The starting design was a nanobody that sat against guanylate kinase from an Acidobacteriota bacterium mainly through CDR2, with further contacts from CDR1, CDR3 and the framework. All structures and binding outcomes described here were computed predictions, not measurements.

Target sequence: MSIVYIISAPSGSGKSTLVNELRKLVPQLEFSISYTTRPVRGSEQNGREYFFVPRAEFDDMVRKGQFLEYAEVFGNCYGTAQQILDKAQNEGNDLLLDIDVQGAEQIKKKLPEAVSIFVLPPDREKL

Starting nanobody: EVQLVESGGGLVQAGGSLRLSCVASGISVSTSPLAWYRQPPGNERDWVATIYLGMITTADSVKGRFTVSRDNAKNTLYLQMNSLEPEDTATYYCWDRRNNIWGQGTLVTVSS

With each chain numbered sequentially, the binder's Pro33, Tyr52 and Arg98 gathered around target Phe51, while its Trp47, Thr50 and Arg97 met target Glu57. Binder residues 53 to 58 ran from Gln83 and Lys87 on one target helix to Asp60 and Lys64 on another. In the framework, binder Asp60 paired with target Arg63.

The first trial put phenylalanine in place of the binder's Tyr52, which lay against target Phe51. Carrying this mutation, the binder was predicted to attach far less firmly. No reliable pose emerged. Only a hydroxyl had been removed, so that group apparently mattered, although the contacts did not show why.

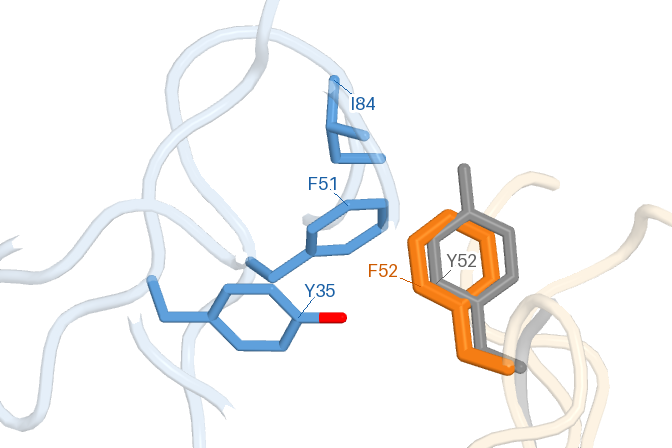
Phenylalanine (orange) in place of Tyr52 (gray), overlaid on the parent pose with target Tyr35, Phe51 and Ile84 (blue). Each close-up shows one of several predicted models, with close polar atoms joined by dashes; the text follows the consensus of the predictions, so the two can differ.

The second trial put tryptophan in place of Tyr52, beside the same target ring. Once this mutation was made, the modelled interaction was severely undermined. The binder could not be placed with confidence, suggesting that aromatic character alone was insufficient here.

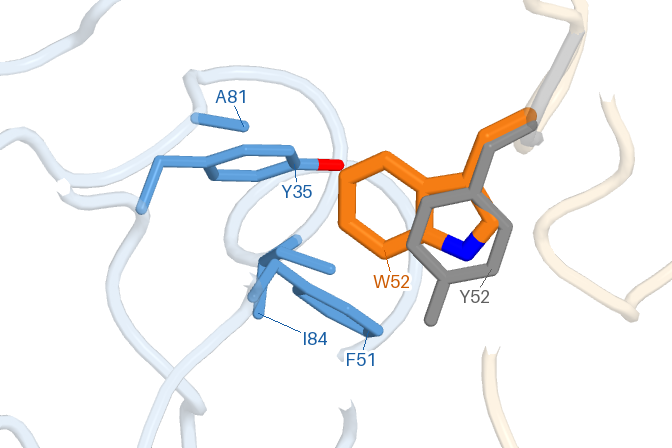
Tryptophan in place of Tyr52, overlaid near target Tyr35, Phe51, Ala81 and Ile84.

Next came valine in place of Thr50, which touched and hydrogen-bonded to target Glu57. Predicted binding after this mutation was far weaker, and the pose was uncertain. Valine nearly matches threonine in shape but cannot donate a side-chain hydrogen bond, so the carboxylate probably lost a needed partner.

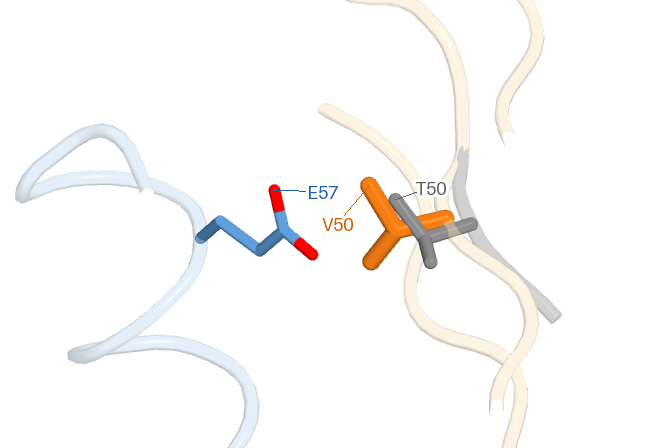
Valine in place of Thr50, overlaid near target Glu57.

The fourth trial put serine in place of Thr57, which rested on target Asp60 and Met61. Carrying serine, the binder was expected to attach more firmly, and this became the parent sequence, the basis for further mutation and comparison. Ser57 kept only the Asp60 contact, while binder Trp47 reached target Pro54 and binder Arg98 eased away from Phe51. Removing the methyl branch may have let the binder settle differently against the helix.

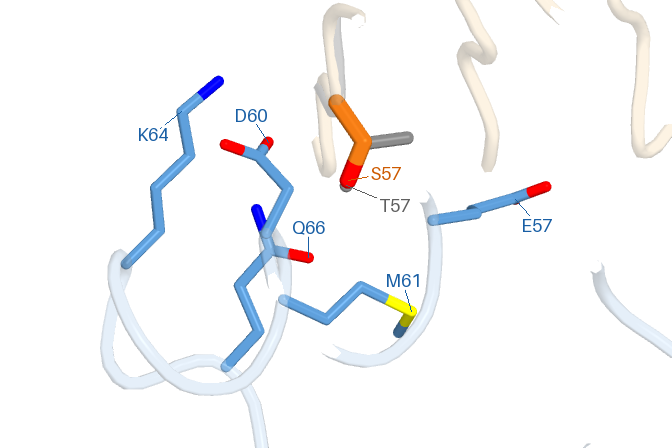
Serine in place of Thr57, with target Asp60, Met61, Lys64 and Gln66.

The fifth trial combined isoleucine in place of Thr50, phenylalanine in place of Tyr52, isoleucine in place of Met55 and serine in place of Arg97. The old residues' target partners included Glu57, Phe51, Gln83 and Asn46. Once these mutations were made, the computed interaction was greatly undermined, with no dependable pose. Phenylalanine had already been harmful alone, but the loss could not be divided among the four.

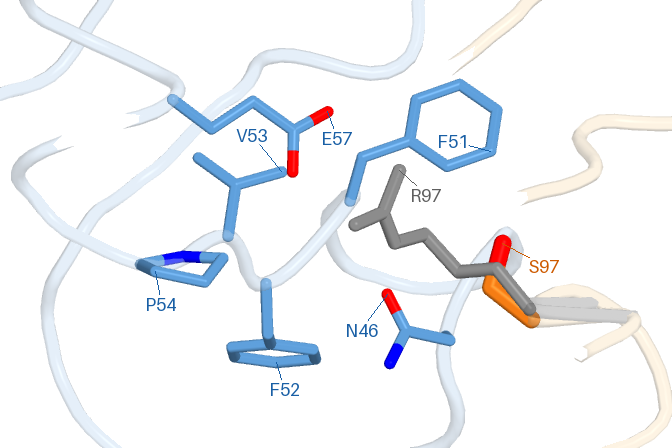
Serine in place of Arg97, overlaid near target Asn46, Phe51 and Glu57.

Aspartate was then tried in place of Arg97, which lay against target Asn46 and Phe51 and formed a salt bridge with Glu57. Binding afterward was predicted to be much weaker. No clear arrangement was found; the reversed charge probably turned attraction to Glu57 into repulsion.

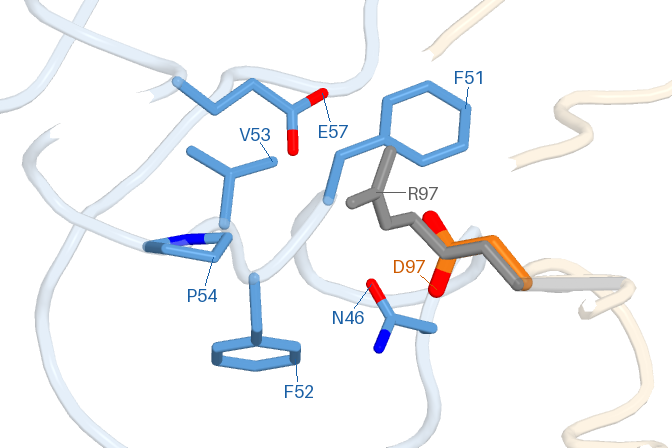
Aspartate in place of Arg97, overlaid near target Asn46, Phe51 and Glu57.

The seventh trial put tyrosine in place of Ser57, which touched target Asp60. Carrying tyrosine, the binder was predicted to hold far less firmly. Its position was unresolved, plausibly because the ring was too bulky to fit so close to the helix.

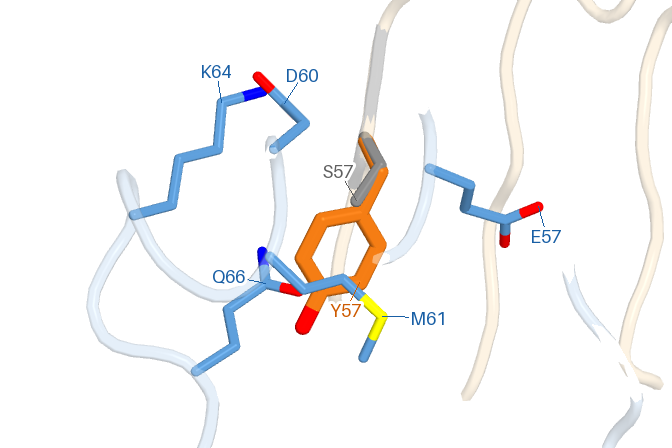
Tyrosine in place of Ser57, overlaid near target Asp60, Met61 and Gln66.

The eighth trial put methionine in place of Leu53, which leaned on target Lys87. Once this mutation was made, the modelled interaction was undermined. Met53 touched target Gln83 and Ile84 instead, and binder Ser57 gained a hydrogen bond to target Asp60. These gains may not have repaid the lost Lys87 contact or the cost of ordering a more flexible side chain.

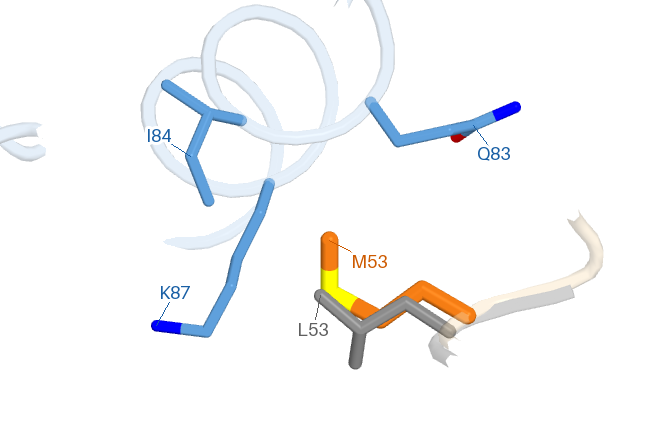
Methionine in place of Leu53, with target Gln83, Ile84 and Lys87.

Leucine followed in place of Met55, which nestled among target Gln66, Ala81 and Gln83. Computed binding after the exchange was far weaker, without a trustworthy pose. Both residues are hydrophobic, so the site probably depended on methionine's longer, unbranched shape.

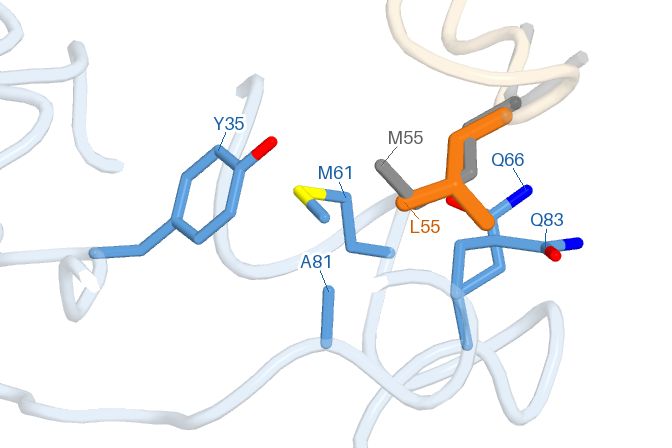
Leucine in place of Met55, with target Gln66, Ala81 and Gln83.

The tenth trial put leucine in place of Tyr52, alanine in place of Ser57, serine in place of Thr58 and glutamate in place of Arg98. Tyr52 had met target Phe51, Ser57 and the Thr58 backbone had engaged target Asp60, and Arg98 had only grazed the surface. Carrying all four, the binder was expected to attach much less firmly. It found no convincing pose. The earlier sensitivity of Tyr52 made its loss a plausible cause, but no mutation was isolated.

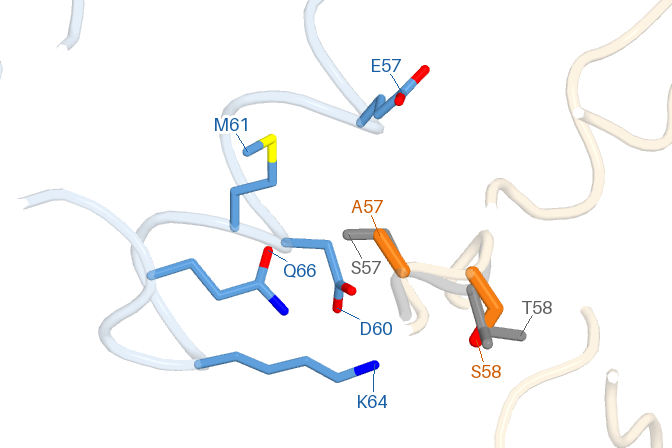
Alanine in place of Ser57 and serine in place of Thr58, overlaid near target Asp60 and Met61.

Next was tyrosine in place of Arg98, which brushed target Asn46, Gly47 and Phe51. Once it was introduced, the predicted interaction was severely undermined, and the pose became doubtful. The arginine's faint contacts did not explain so large a loss.

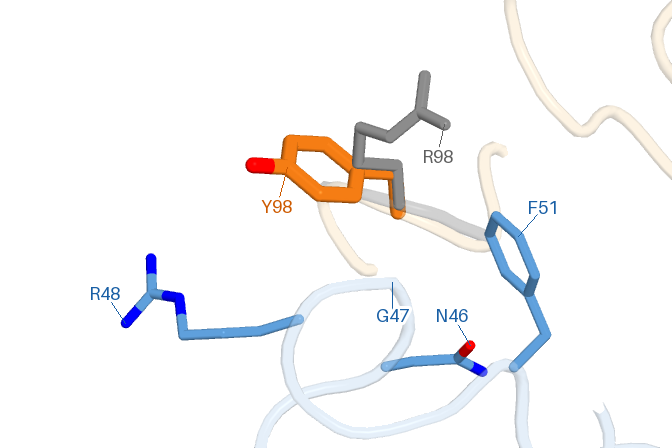
Tyrosine in place of Arg98, with target Asn46, Gly47, Arg48 and Phe51.

The twelfth trial joined phenylalanine in place of Pro33, valine in place of Ser57, tyrosine in place of Thr58 and arginine in place of Asn99. Pro33 had touched target Phe51, the middle pair had met target Asp60, and Asn99 had no lasting partner. Modelled binding after these mutations was far weaker, with no settled pose. Added bulk may have crowded the interface, though no single position could be blamed.

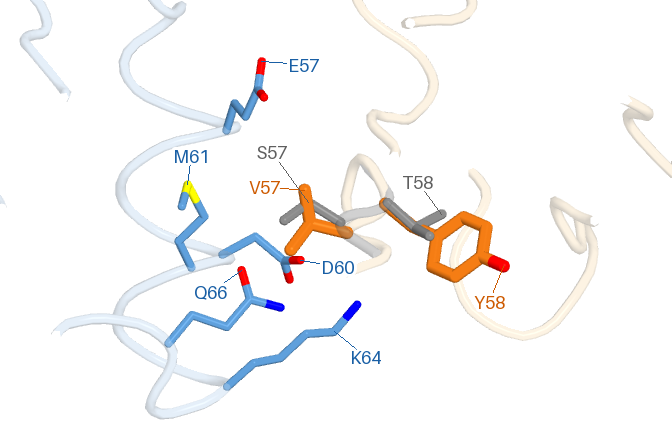
Valine in place of Ser57 and tyrosine in place of Thr58, overlaid near target Asp60 and Met61.

The thirteenth trial put histidine in place of Arg97, the salt-bridge partner of target Glu57. Carrying histidine, the binder was predicted to attach far less firmly. Its placement was unreliable; shorter and mostly uncharged, histidine probably could not sustain the bridge.

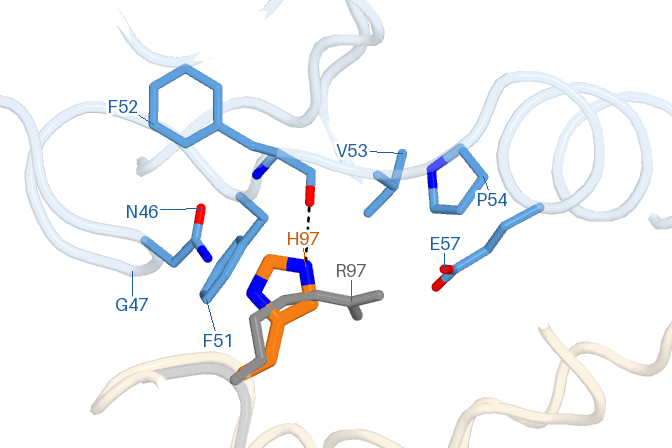
Histidine in place of Arg97, with target Asn46, Phe51 and Glu57.

Leucine was then put in place of Arg97, facing target Asn46, Phe51 and Glu57. Once this mutation was made, the computed interaction was greatly undermined. No credible pose remained, suggesting that hydrophobic packing could not substitute for arginine's reach and charge.

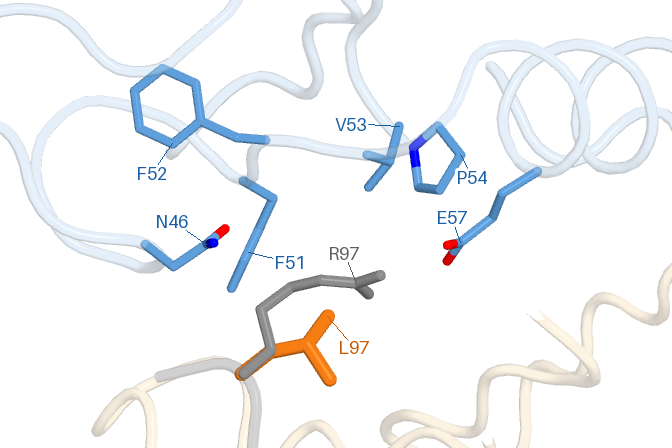
Leucine in place of Arg97, overlaid near target Asn46, Phe51 and Glu57.

The fifteenth trial offered the same target residues glutamate in place of Arg97. Predicted binding afterward was much weaker, and the pose was undefined. Although longer than aspartate, glutamate presumably met the same repulsion from target Glu57.

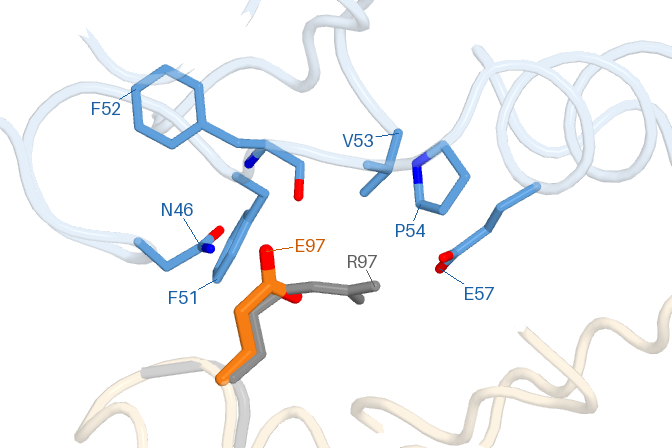
Glutamate in place of Arg97, overlaid near target Asn46, Phe51 and Glu57.

The sixteenth trial combined leucine in place of Pro33, isoleucine in place of Thr50, asparagine in place of Tyr52 and proline in place of Arg97. Each old residue had contacted target Phe51, Glu57 or both. Carrying this set, the binder was expected to hold far less firmly. It could not be positioned reliably, perhaps because both contact clusters were disturbed at once.

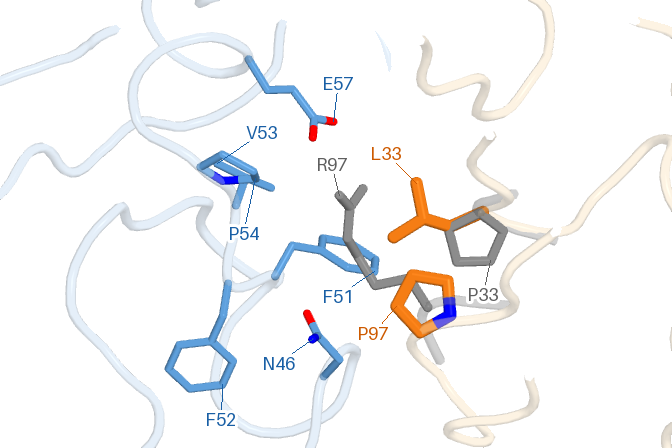
Proline in place of Arg97 and leucine in place of Pro33, overlaid near target Phe51 and Glu57.

Aspartate came next in place of Gly54, which had no persistent target contact. Once this mutation was made, the modelled interaction was strengthened, and the variant became the parent sequence. Asp54 and its neighbour Leu53 both settled against target Gln83. The added packing probably helped, and replacing glycine may also have steadied the loop.

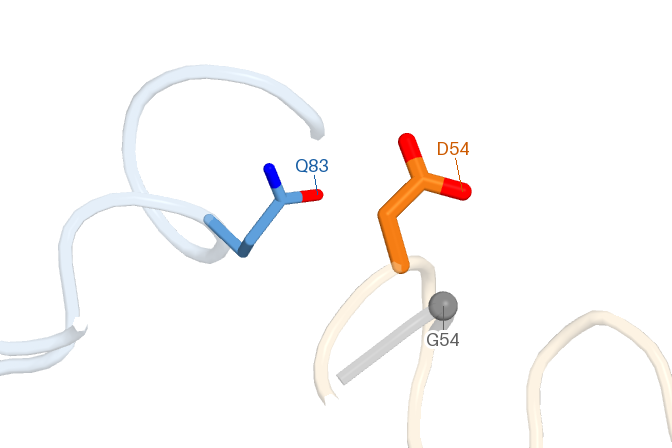
Aspartate in place of Gly54, with target Gln83.

The eighteenth trial put isoleucine in place of Leu34, asparagine in place of Ser57, isoleucine in place of Thr58 and glutamine in place of Arg98. Leu34 had no regular target partner, Ser57 and Thr58 had met target Asp60, and Arg98 had skimmed the loop around target Gly47. Binding after these mutations was predicted to be stronger, and all four entered the parent sequence.

Asn57 hydrogen-bonded to target Asp60 and Gln66, while binder Ile56 lost its backbone bond to Gln66. Ile58 kept the backbone bond to target Asp60, and Gln98 rested on Gly47. An amide can both donate and accept hydrogen bonds, which may have suited position 57, but the gain belonged to the set as a whole.

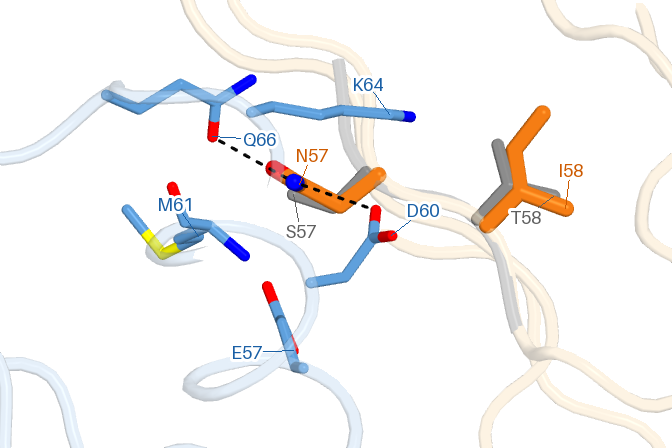
Asparagine in place of Ser57 and isoleucine in place of Thr58, with target Asp60 and Gln66.

The nineteenth trial put isoleucine in place of Thr50, still hydrogen-bonded to target Glu57. Carrying isoleucine, the binder was predicted to attach much less firmly, with no secure pose. As with valine, loss of the hydroxyl was the likely reason.

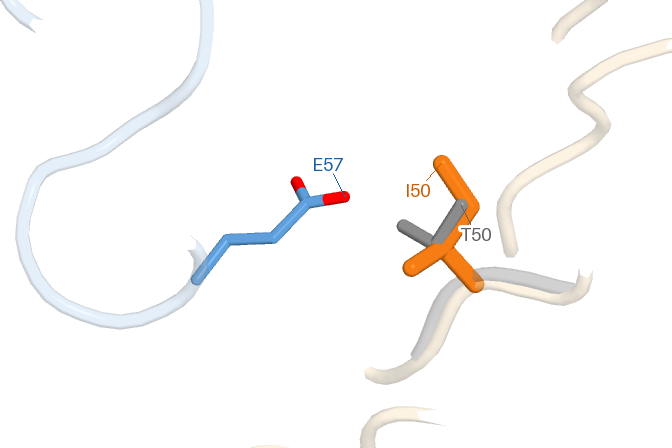
Isoleucine in place of Thr50, overlaid near target Glu57.

The best design overall came from the eighteenth trial. It differed from the start by Ile34, Asp54, Asn57, Ile58 and Gln98, had a confidently modelled interface, and was predicted to bind far better.

Final nanobody: EVQLVESGGGLVQAGGSLRLSCVASGISVSTSPIAWYRQPPGNERDWVATIYLDMINIADSVKGRFTVSRDNAKNTLYLQMNSLEPEDTATYYCWDRQNNIWGQGTLVTVSS

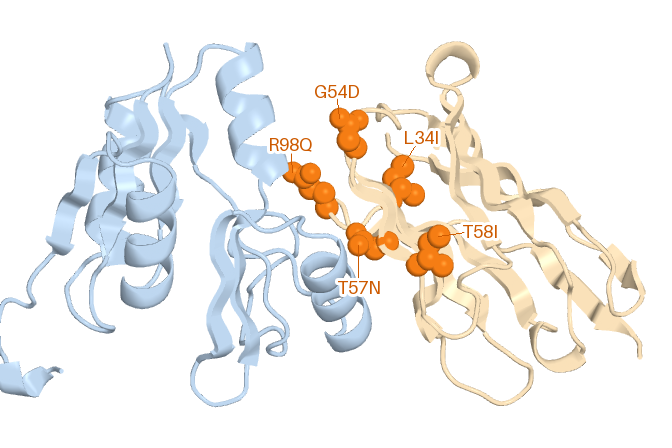
The final complex, with the target pale blue, the binder pale orange and the side chains that differ from the start as orange spheres.

The predictions favored a binder that met target Glu57 with a hydroxyl at position 50 and a long, positive arginine at 97, supported by Trp47, and that covered target Phe51 with Pro33, Tyr52 and the same arginine. Around target Gln83 they favored leucine at 53, aspartate at 54 and unbranched methionine at 55. Target Asp60 was best served by a compact polar side chain at 57 and a backbone hydrogen bond from 58. Asn57, Ile58, Gln98 and Ile34 were supported only as a group.

The changes to avoid, by the same predictions, were hydrophobic residues at 50, replacement of Arg97, tyrosine at 57 or 98, and even conservative exchanges at 52, 53 and 55.